The binder covers a compact patch on the flavin reductase where a helix, a strand end and the loops beside them meet. The middle of the patch is mostly nonpolar, built from a valine, a proline and a phenylalanine. A threonine and an arginine on a helix form one side, and an isoleucine and a histidine on another helix form a second. A binder therefore has to bury greasy side chains in the centre and deal with polar groups and a positive charge at the rim. Flavin reductases use NAD(P)H to reduce flavins.

All structures and binding changes here come from a structure prediction model's own confidence in the interface; nothing is measured in the lab, and whether any of these designs really binds is unknown.

Target, flavin reductase (possibly one domain of it): MTVQPSASAVTLTTVVASTRPGRVGRSVADWFTLRVADDDRFESHTVDLRELALPFFDEPHPPALRRYTKSHTREWSRIVDTSDAFVFVTPEYNGGFPAPLKNAWDYLAVEWQHKPAAFVSYGGVSAGTRAVQMGKQVVANLRMLPIGPTVSIPFVGQFVEDGEFSPGKIHEAAAEQLLDELARTGRVMRRLRSGTY
Starting binder, an 81-residue minibinder: GSRRRTRGEEEADRAAIAALLAPHFAAVRAEIGDFPPAAVQEVRDIMMQLLDAGWTLENLRELMETPAFKKWLREFLRQNQ

The two are predicted to dock like this:
Amino acid sequence: MTVQPSASAVTLTTVVASTRPGRVGRSVADWFTLRVADDDRFESHTVDLRELALPFFDEPHPPALRRYTKSHTREWSRIVDTSDAFVFVTPEYNGGFPAPLKNAWDYLAVEWQHKPAAFVSYGGVSAGTRAVQMGKQVVANLRMLPIGPTVSIPFVGQFVEDGEFSPGKIHEAAAEQLLDELARTGRVMRRLRSGTY
Amino acid sequence: GSRRRTRGEEEADRAAIAALLAPHFAAVRAEIGDFPPAAVQEVRDIMMQLLDAGWTLENLRELMETPAFKKWLREFLRQNQ
């Protein structure tokens, strides 16, 4: 008897949107990606926008043309183009998402299309939910599918000890529901993008 | 994914949130005195935002019982007196 994968794993790219010194967003992302790593439906990759260090958008041609002139753009394009699904791990700054995330979104166009996107947000009492609301508009305009399930973590600081983020059952269950939906939508939309039979 | 609530569903959710918050506002009022209706409404709006993000009313009830929420609520209302 041969065990076969029912379908190839969904390539999930988790993007850490915060870049400031003292951020907790990397530890939230690490918690999330540990769940992805234990899930054989996914091939997990993490992009930390602090490490990617994209300058402010500096391409002379519209992204839809894919006529990139900079090596940092081509690197970013390759990462996004090979992804099947995205999770954006984001705080809420001033009622919205951080500027580095908008910049990263703005660099590309075709690479995003027809891929599901989800959010893991955090903060104080509002759990970053306004950043998610605004982010859903952007990802939808880039022709990603913003899925319904989300992880929203209020009072995130209470869960961080020695740089490790460890939340409770509510957030573990939310992550499970998010991954279930990403696995389904990621597989279907990859098939749609391939179009060839 | 982005289905909006009906008028009836929104009214019911707002009423449920107000009911869940009432004992917490009462506890803070007993400690620090009255605070303006605008501050009360802001707290209610934040709870609605969590519902819109997929939280359940039971999740909100559990959040409101945490020390972090109770501390935040007291500090927020004091600053807005």

The starting binder uses three helices and a loop. On helix 2, I46 packs against the target's V125 and S126, Q49 against R130, and A53 against T129. W55, in the loop that follows, covers the target's P154 and H171. L63 on helix 3 sits on P154 and F155. On helix 4, A68 rests on F155, while F69 and W72 both pack on V125 and F155. Each step below changes the parent, meaning the best design so far.

Step 1 combines Q49Y, N59V and F69Y. In the parent, Q49 packs on the target's R130, N59 only grazes I170, and F69 is buried against V125 and F155. One would expect the triple variant to bind the target far more weakly than the parent, which stays as it is. The model no longer settles on a placement for the binder, so there are no new contacts to read. The hydroxyl that F69Y brings to a nonpolar spot is one possible cause, but the three changes can't be separated.

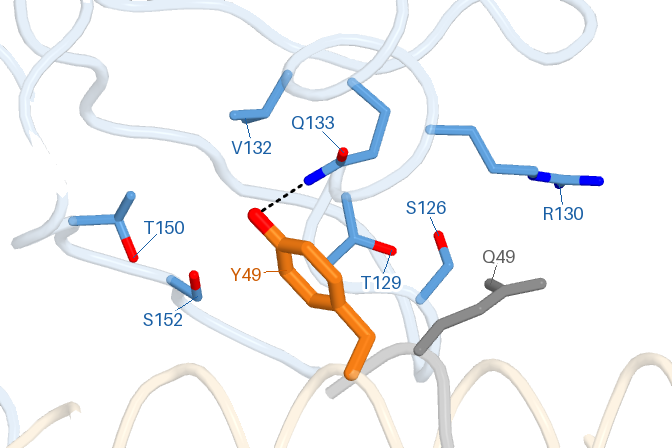
Q49Y on the binder, old side chain in gray and new one in orange, with the target's T129, R130 and Q133 among the residues in blue. The close-ups each come from a single predicted structure, whose polar contacts are dashed; the discussion ignores those that don't recur across predictions.

Step 2 is Q49R alone, at the helix 2 position that packs on the target's R130. Predicted affinity goes up, and Q49R is carried into the parent. R49 now hydrogen-bonds to the target's T129 and packs on both T129 and R130. It also puts a positive charge close to the positive R130, which should cost something. The likely reading is that the longer side chain's added contact outweighs that repulsion.

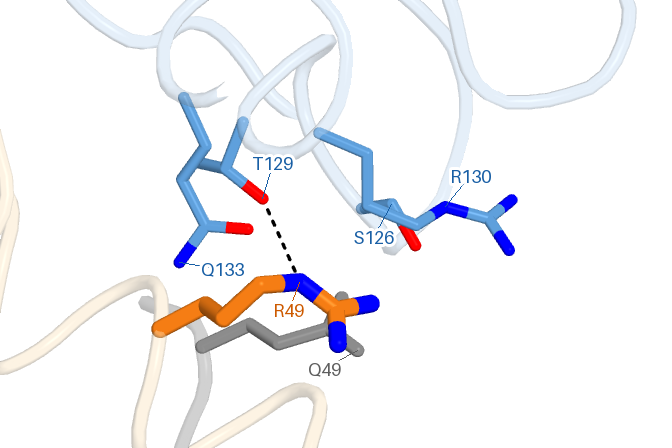
Q49R on the binder, near the target's T129 and R130.

Step 3 combines I46E, R49Q and L50E, all on helix 2. I46 packs on the target's V125, R49 holds T129 and R130 as just described, and L50 makes light contact with several residues from V125 to S152. Binding-wise, the variant is predicted to be severely impaired, and the parent stays. The model finds no placement it trusts. Two acids replacing greasy side chains beside nonpolar V125 is a plausible reason, though the shares of the three changes are unknown.

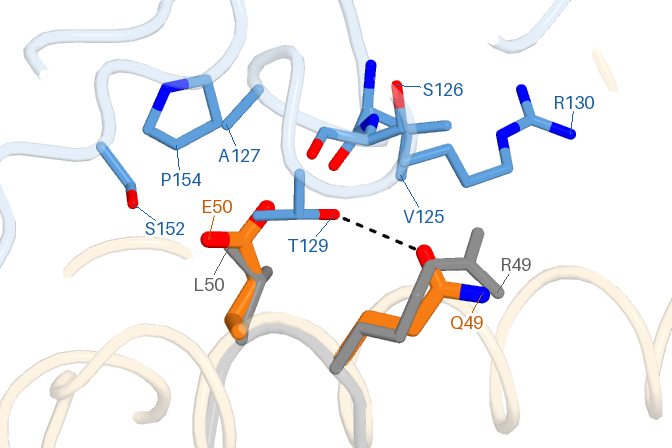
R49Q and L50E on the binder, with the target's V125, T129, R130 and S152 among the residues drawn.

Step 4 combines L50A, N59Q and L63M. L50 lightly touches the target around V125 and T129, N59 now packs on I170, and L63 packs on P154 and F155. Benchmarked against the parent, the variant ranks far lower for predicted binding, so the parent is kept. The predicted complex loses its definition and shows no dependable contacts. L50A removes nonpolar bulk, which may matter, but the step doesn't isolate it.

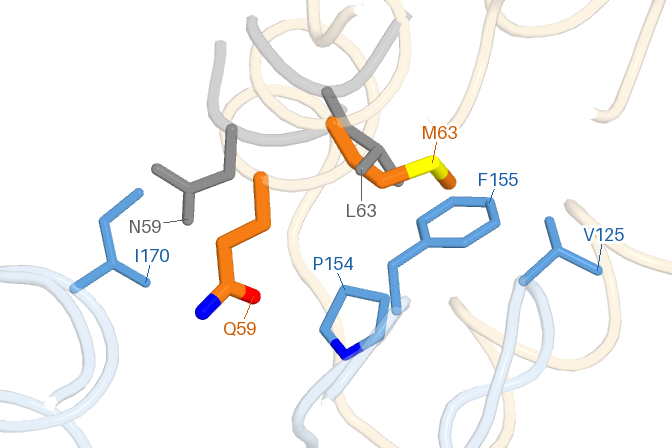
L63M and N59Q on the binder, facing the target's P154, F155 and I170.

Step 5 combines R49K, E62L and L63K. R49 bonds to the target's T129 and packs beside R130, E62 grazes I170, and L63 lies on P154 and F155. One would expect this variant to bind the target far more weakly than the parent, which remains in place. The binder's position becomes uncertain in the model. A charged lysine in place of L63 suits a proline and phenylalanine surface poorly, so it is a reasonable suspect, but only one of three.

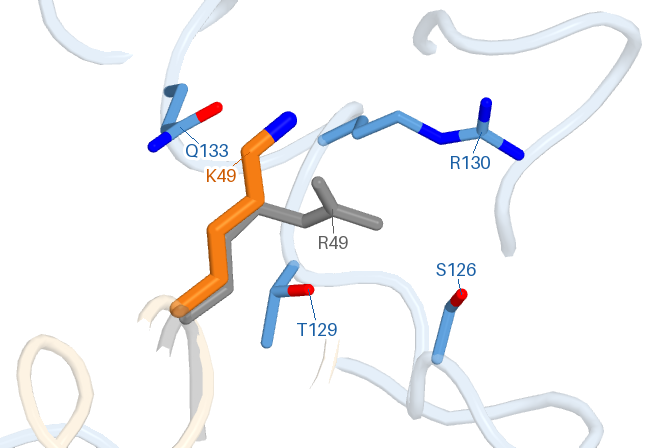
R49K on the binder, the variant laid onto the earlier design's pose, near the target's T129 and R130.

Step 6 is I46V, a trim of one carbon on helix 2 where I46 packs on the target's V125. Predicted affinity stays about the same, and the parent is unchanged. V46 still packs on V125. Both side chains are nonpolar and close in size, which probably explains the small effect.

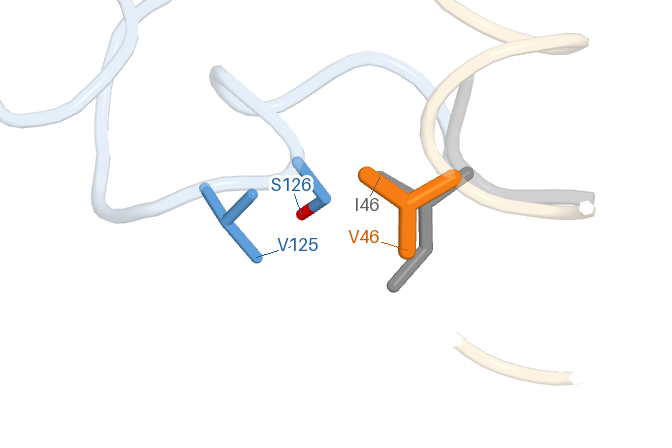
I46V on the binder, with the target's V125 and S126.

Step 7 is R49D, which swaps a long positive side chain for a short negative one. R49 has its hydrogen bond to the target's T129 and its packing on T129 and R130. Binding-wise, the variant is predicted to be roughly unchanged, and the parent keeps R49. D49 makes only light contact with T129, R130 and Q133. Its charge is opposite to that of R130, and this attraction may make up for the contact it gives away.

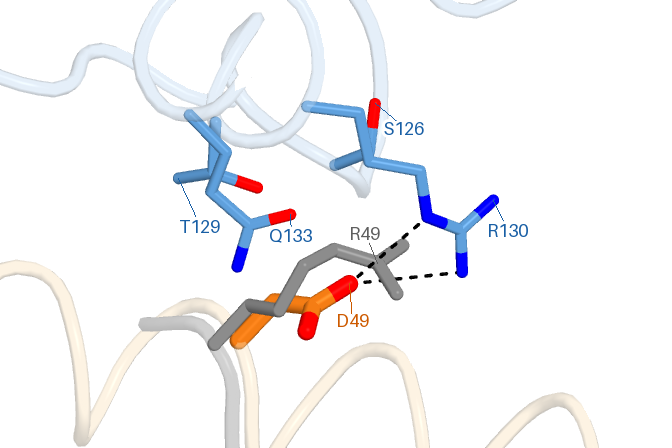
R49D on the binder, near the target's T129, R130 and Q133.

Step 8 combines S2W, R49E and W55S. S2, near the binder's start, grazes the target's K136. R49 works on T129 and R130. W55 hydrogen-bonds to the backbone of S152 and packs on P154, I170 and H171. Benchmarked against the parent, the variant ranks far lower for predicted binding, and the parent stays. W2 does find packing on the target's L145 and P146, and A53 now packs on T129. E49, however, only skims S126, T129 and R130, and S55 has no lasting contact with the target. Losing the large aromatic at 55 is the likeliest main cost, though R49E may share in it.

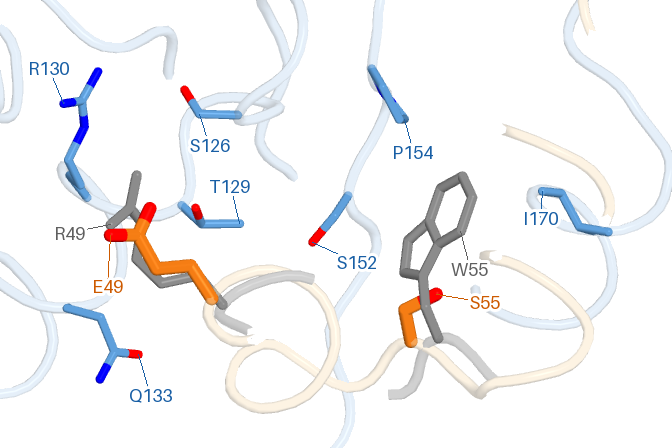
R49E and W55S on the binder, with the target's T129, R130, S152, P154 and I170 among the residues drawn.

Step 9 is N59Y, on helix 3, where N59 packs on the target's I170. One would expect the variant to bind the target far more weakly than the parent, which is kept. Y59 still packs on I170, but the binder's W55 loses its packing on H171. Tyrosine is much bulkier than asparagine, so it may crowd this edge and disturb its neighbour.

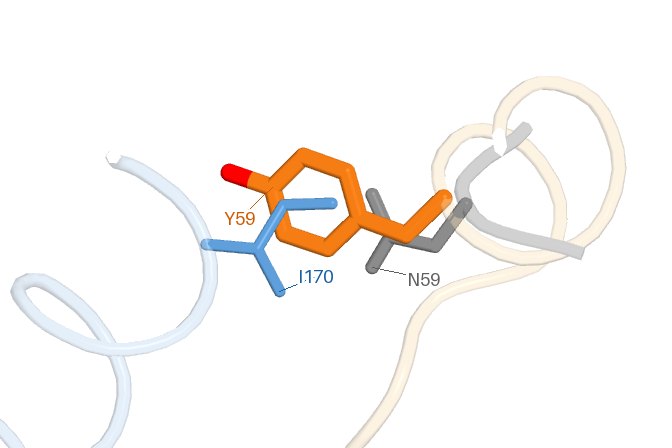
N59Y on the binder, against the target's I170.

Step 10 combines L50Q, L63Q and A68L. L50 lightly touches the target between V125 and S152, L63 packs on P154 and F155, and A68 rests on F155. Predicted affinity goes down sharply, and the parent stays. The model can't place this binder with any certainty. Two of the changes put a polar amide where a greasy side chain faced the target, which fits the drop, but A68L is in the mix as well.

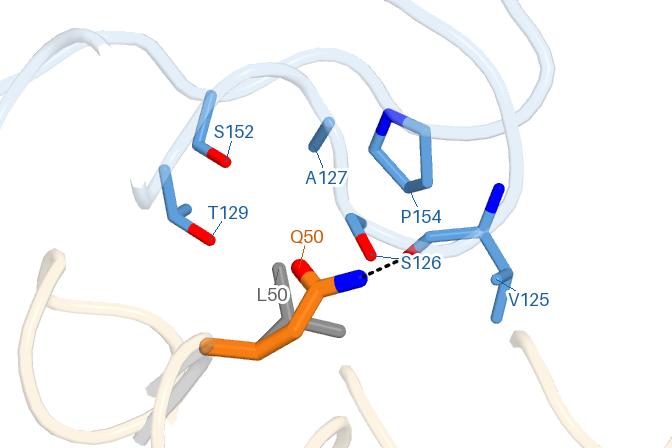
L50Q on the binder, with the target's V125, T129 and S152 among the residues drawn.

Step 11 is S2G, in the loose stretch at the binder's start, where S2 just reaches the target's K136. Binding-wise, the variant is predicted to be about unchanged, and S2 stays in the parent. G2 brushes G148 instead. One faint contact replaces another, so little difference is to be expected.

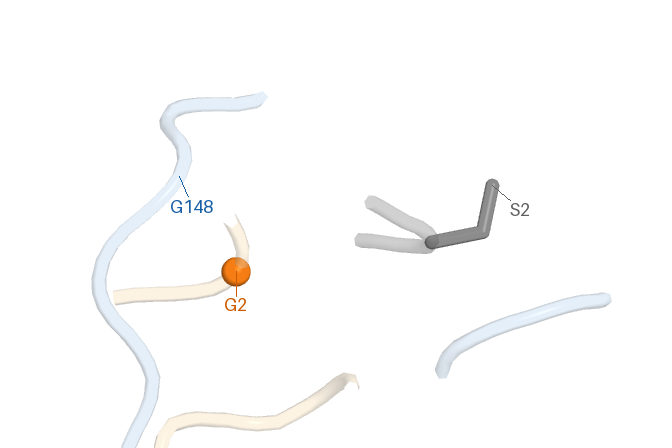
S2G on the binder, the old binder laid onto the new pose, near the target's G148.

Step 12 combines T66S, A68P and L77G. A68 packs on the target's F155, while T66 and L77 have no steady contact with the target. Benchmarked against the parent, the variant ranks higher for predicted binding, and all three changes are carried forward. P68 packs on F155 just as A68 did, and S66 and G77 remain without steady contacts. The contacts therefore don't explain the gain, and none of the three can be credited with it.

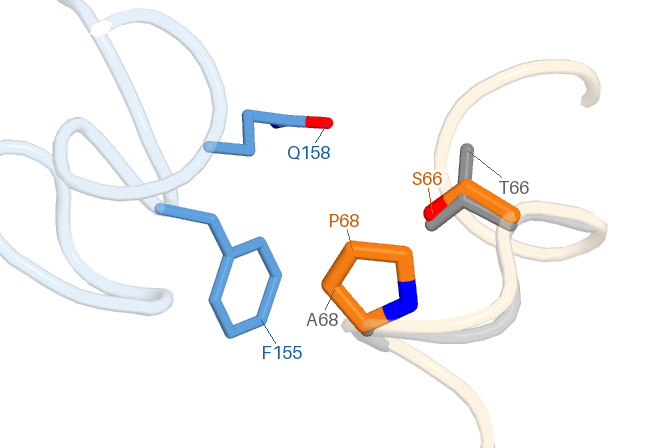
A68P and T66S on the binder, near the target's F155 and Q158.

Step 13 is W72I, on helix 4, where W72 packs on the target's V125 and F155. One would expect the variant to bind the target far more weakly than the parent, which keeps W72. The model loses confidence in where the binder sits. Isoleucine is nonpolar too, so greasiness alone seems not to be enough here; the tryptophan's size and aromatic face probably matter.

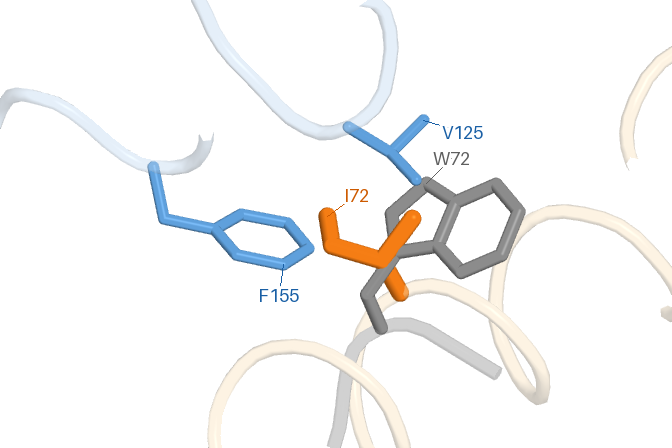
W72I on the binder, facing the target's V125 and F155.

Step 14 is N59Q, which lengthens the helix 3 side chain packed on the target's I170. Predicted affinity stays about the same, and the parent keeps N59. Q59 packs on I170 as well. The amide group is kept and the added size is modest, which probably makes the swap easy to absorb.

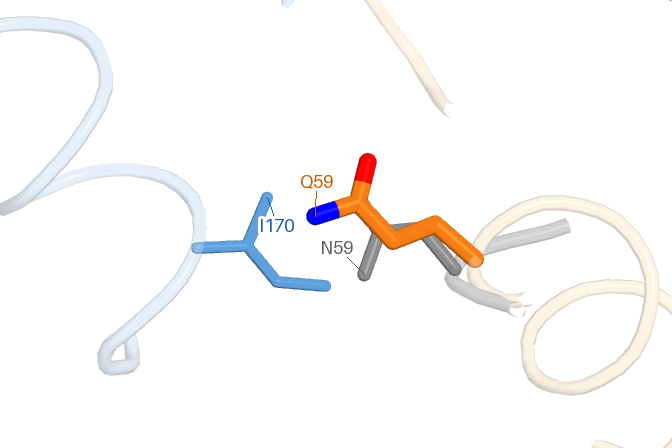
N59Q on the binder, against the target's I170.

Step 15 is R49Q, which restores the starting residue at 49 within the current parent. R49 has the hydrogen bond to the target's T129, plus packing on T129 and R130. Binding-wise, the variant is predicted to be impaired, and R49 stays. Q49 makes a hydrogen bond to T129, but the packing is gone; I46 picks up S126. Glutamine is shorter than arginine and, unlike aspartate, has no charge to attract R130, which may be why it falls behind both.

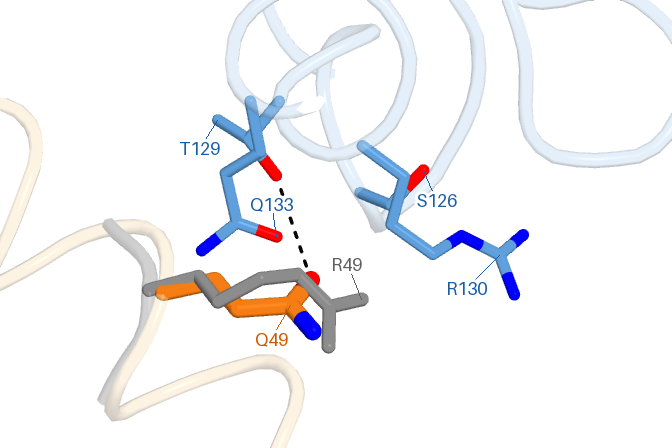
R49Q on the binder, near the target's T129 and R130.

Step 16 combines I46M, A53I and P68A. I46 packs on the target's V125, A53 lightly touches T150 and S152, and P68 packs on F155. Benchmarked against the parent, the variant ranks far lower for predicted binding, and the parent stays. No reliable placement remains. Alanine at 68 was tolerated in earlier parents, so suspicion leans towards the other two changes, perhaps the extra bulk at 53, but nothing here settles it.

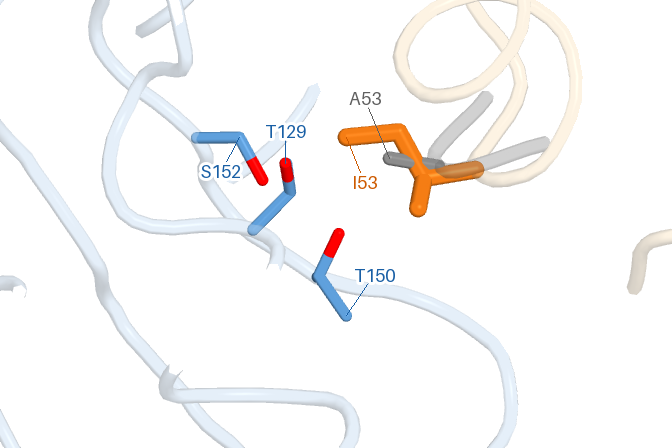
A53I on the binder, with the target's T129, T150 and S152.

Step 17 is I46L, at the helix 2 position packed on the target's V125. One would expect the variant to bind the target more weakly than the parent, so I46 stays. L46 still packs on V125 and even adds S126. The contacts don't account for the loss.

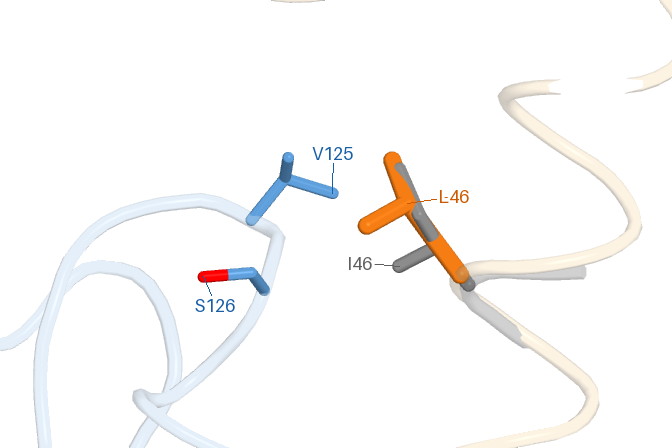
I46L on the binder, with the target's V125 and S126.

The best design overall is the parent left after this step: the starting binder with Q49R, T66S, A68P and L77G. It is predicted to bind far better than the start, with a confidently modelled interface.

Final binder: GSRRRTRGEEEADRAAIAALLAPHFAAVRAEIGDFPPAAVQEVRDIMMRLLDAGWTLENLRELMESPPFKKWLREFGRQNQ

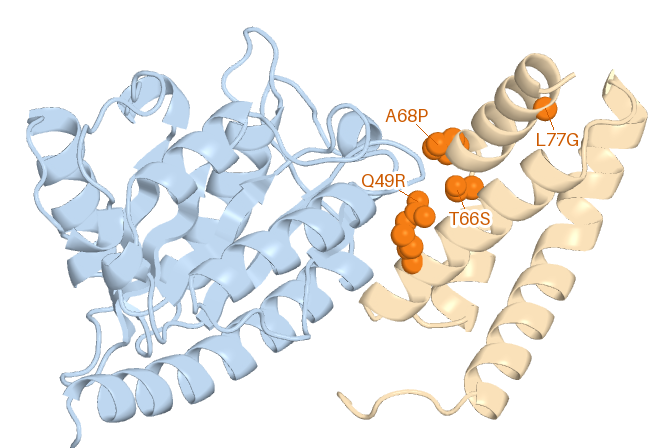
The whole final complex, target in pale blue and binder in pale orange, with the side chains that differ from the start as orange spheres.

What the predictions favor is a greasy, partly aromatic core with a well-chosen polar contact at its edge. For the target's V125 and F155, that means a large aromatic at 72, where isoleucine alone is enough to lose the pose. F69 shares this surface and is best left alone, although tyrosine there was tried only alongside other changes. L63 covers the target's P154 and F155; methionine, lysine and glutamine all appear only in failing combinations, so leucine is the cautious choice rather than a proven need.

At 46, facing V125, isoleucine and valine are predicted to be equivalent and leucine worse. Position 50 touches the target only lightly, yet every combination that replaces its leucine fails, so it too is best kept greasy. W55 reaches S152, P154, I170 and H171, and the one combination that removes it does badly.

At 49, beside the target's T129 and R130, arginine does well through contact despite the like charge, aspartate is predicted to match it, and glutamine trails. Lysine, glutamate and tyrosine were never tested there alone. At 59, against I170, asparagine or glutamine fits, while tyrosine is best avoided. Position 68 accepts alanine or proline against F155, with proline's own contribution unresolved, and 53 is safest small. Position 2, out at the margin, matters little: serine and glycine are predicted to do equally well.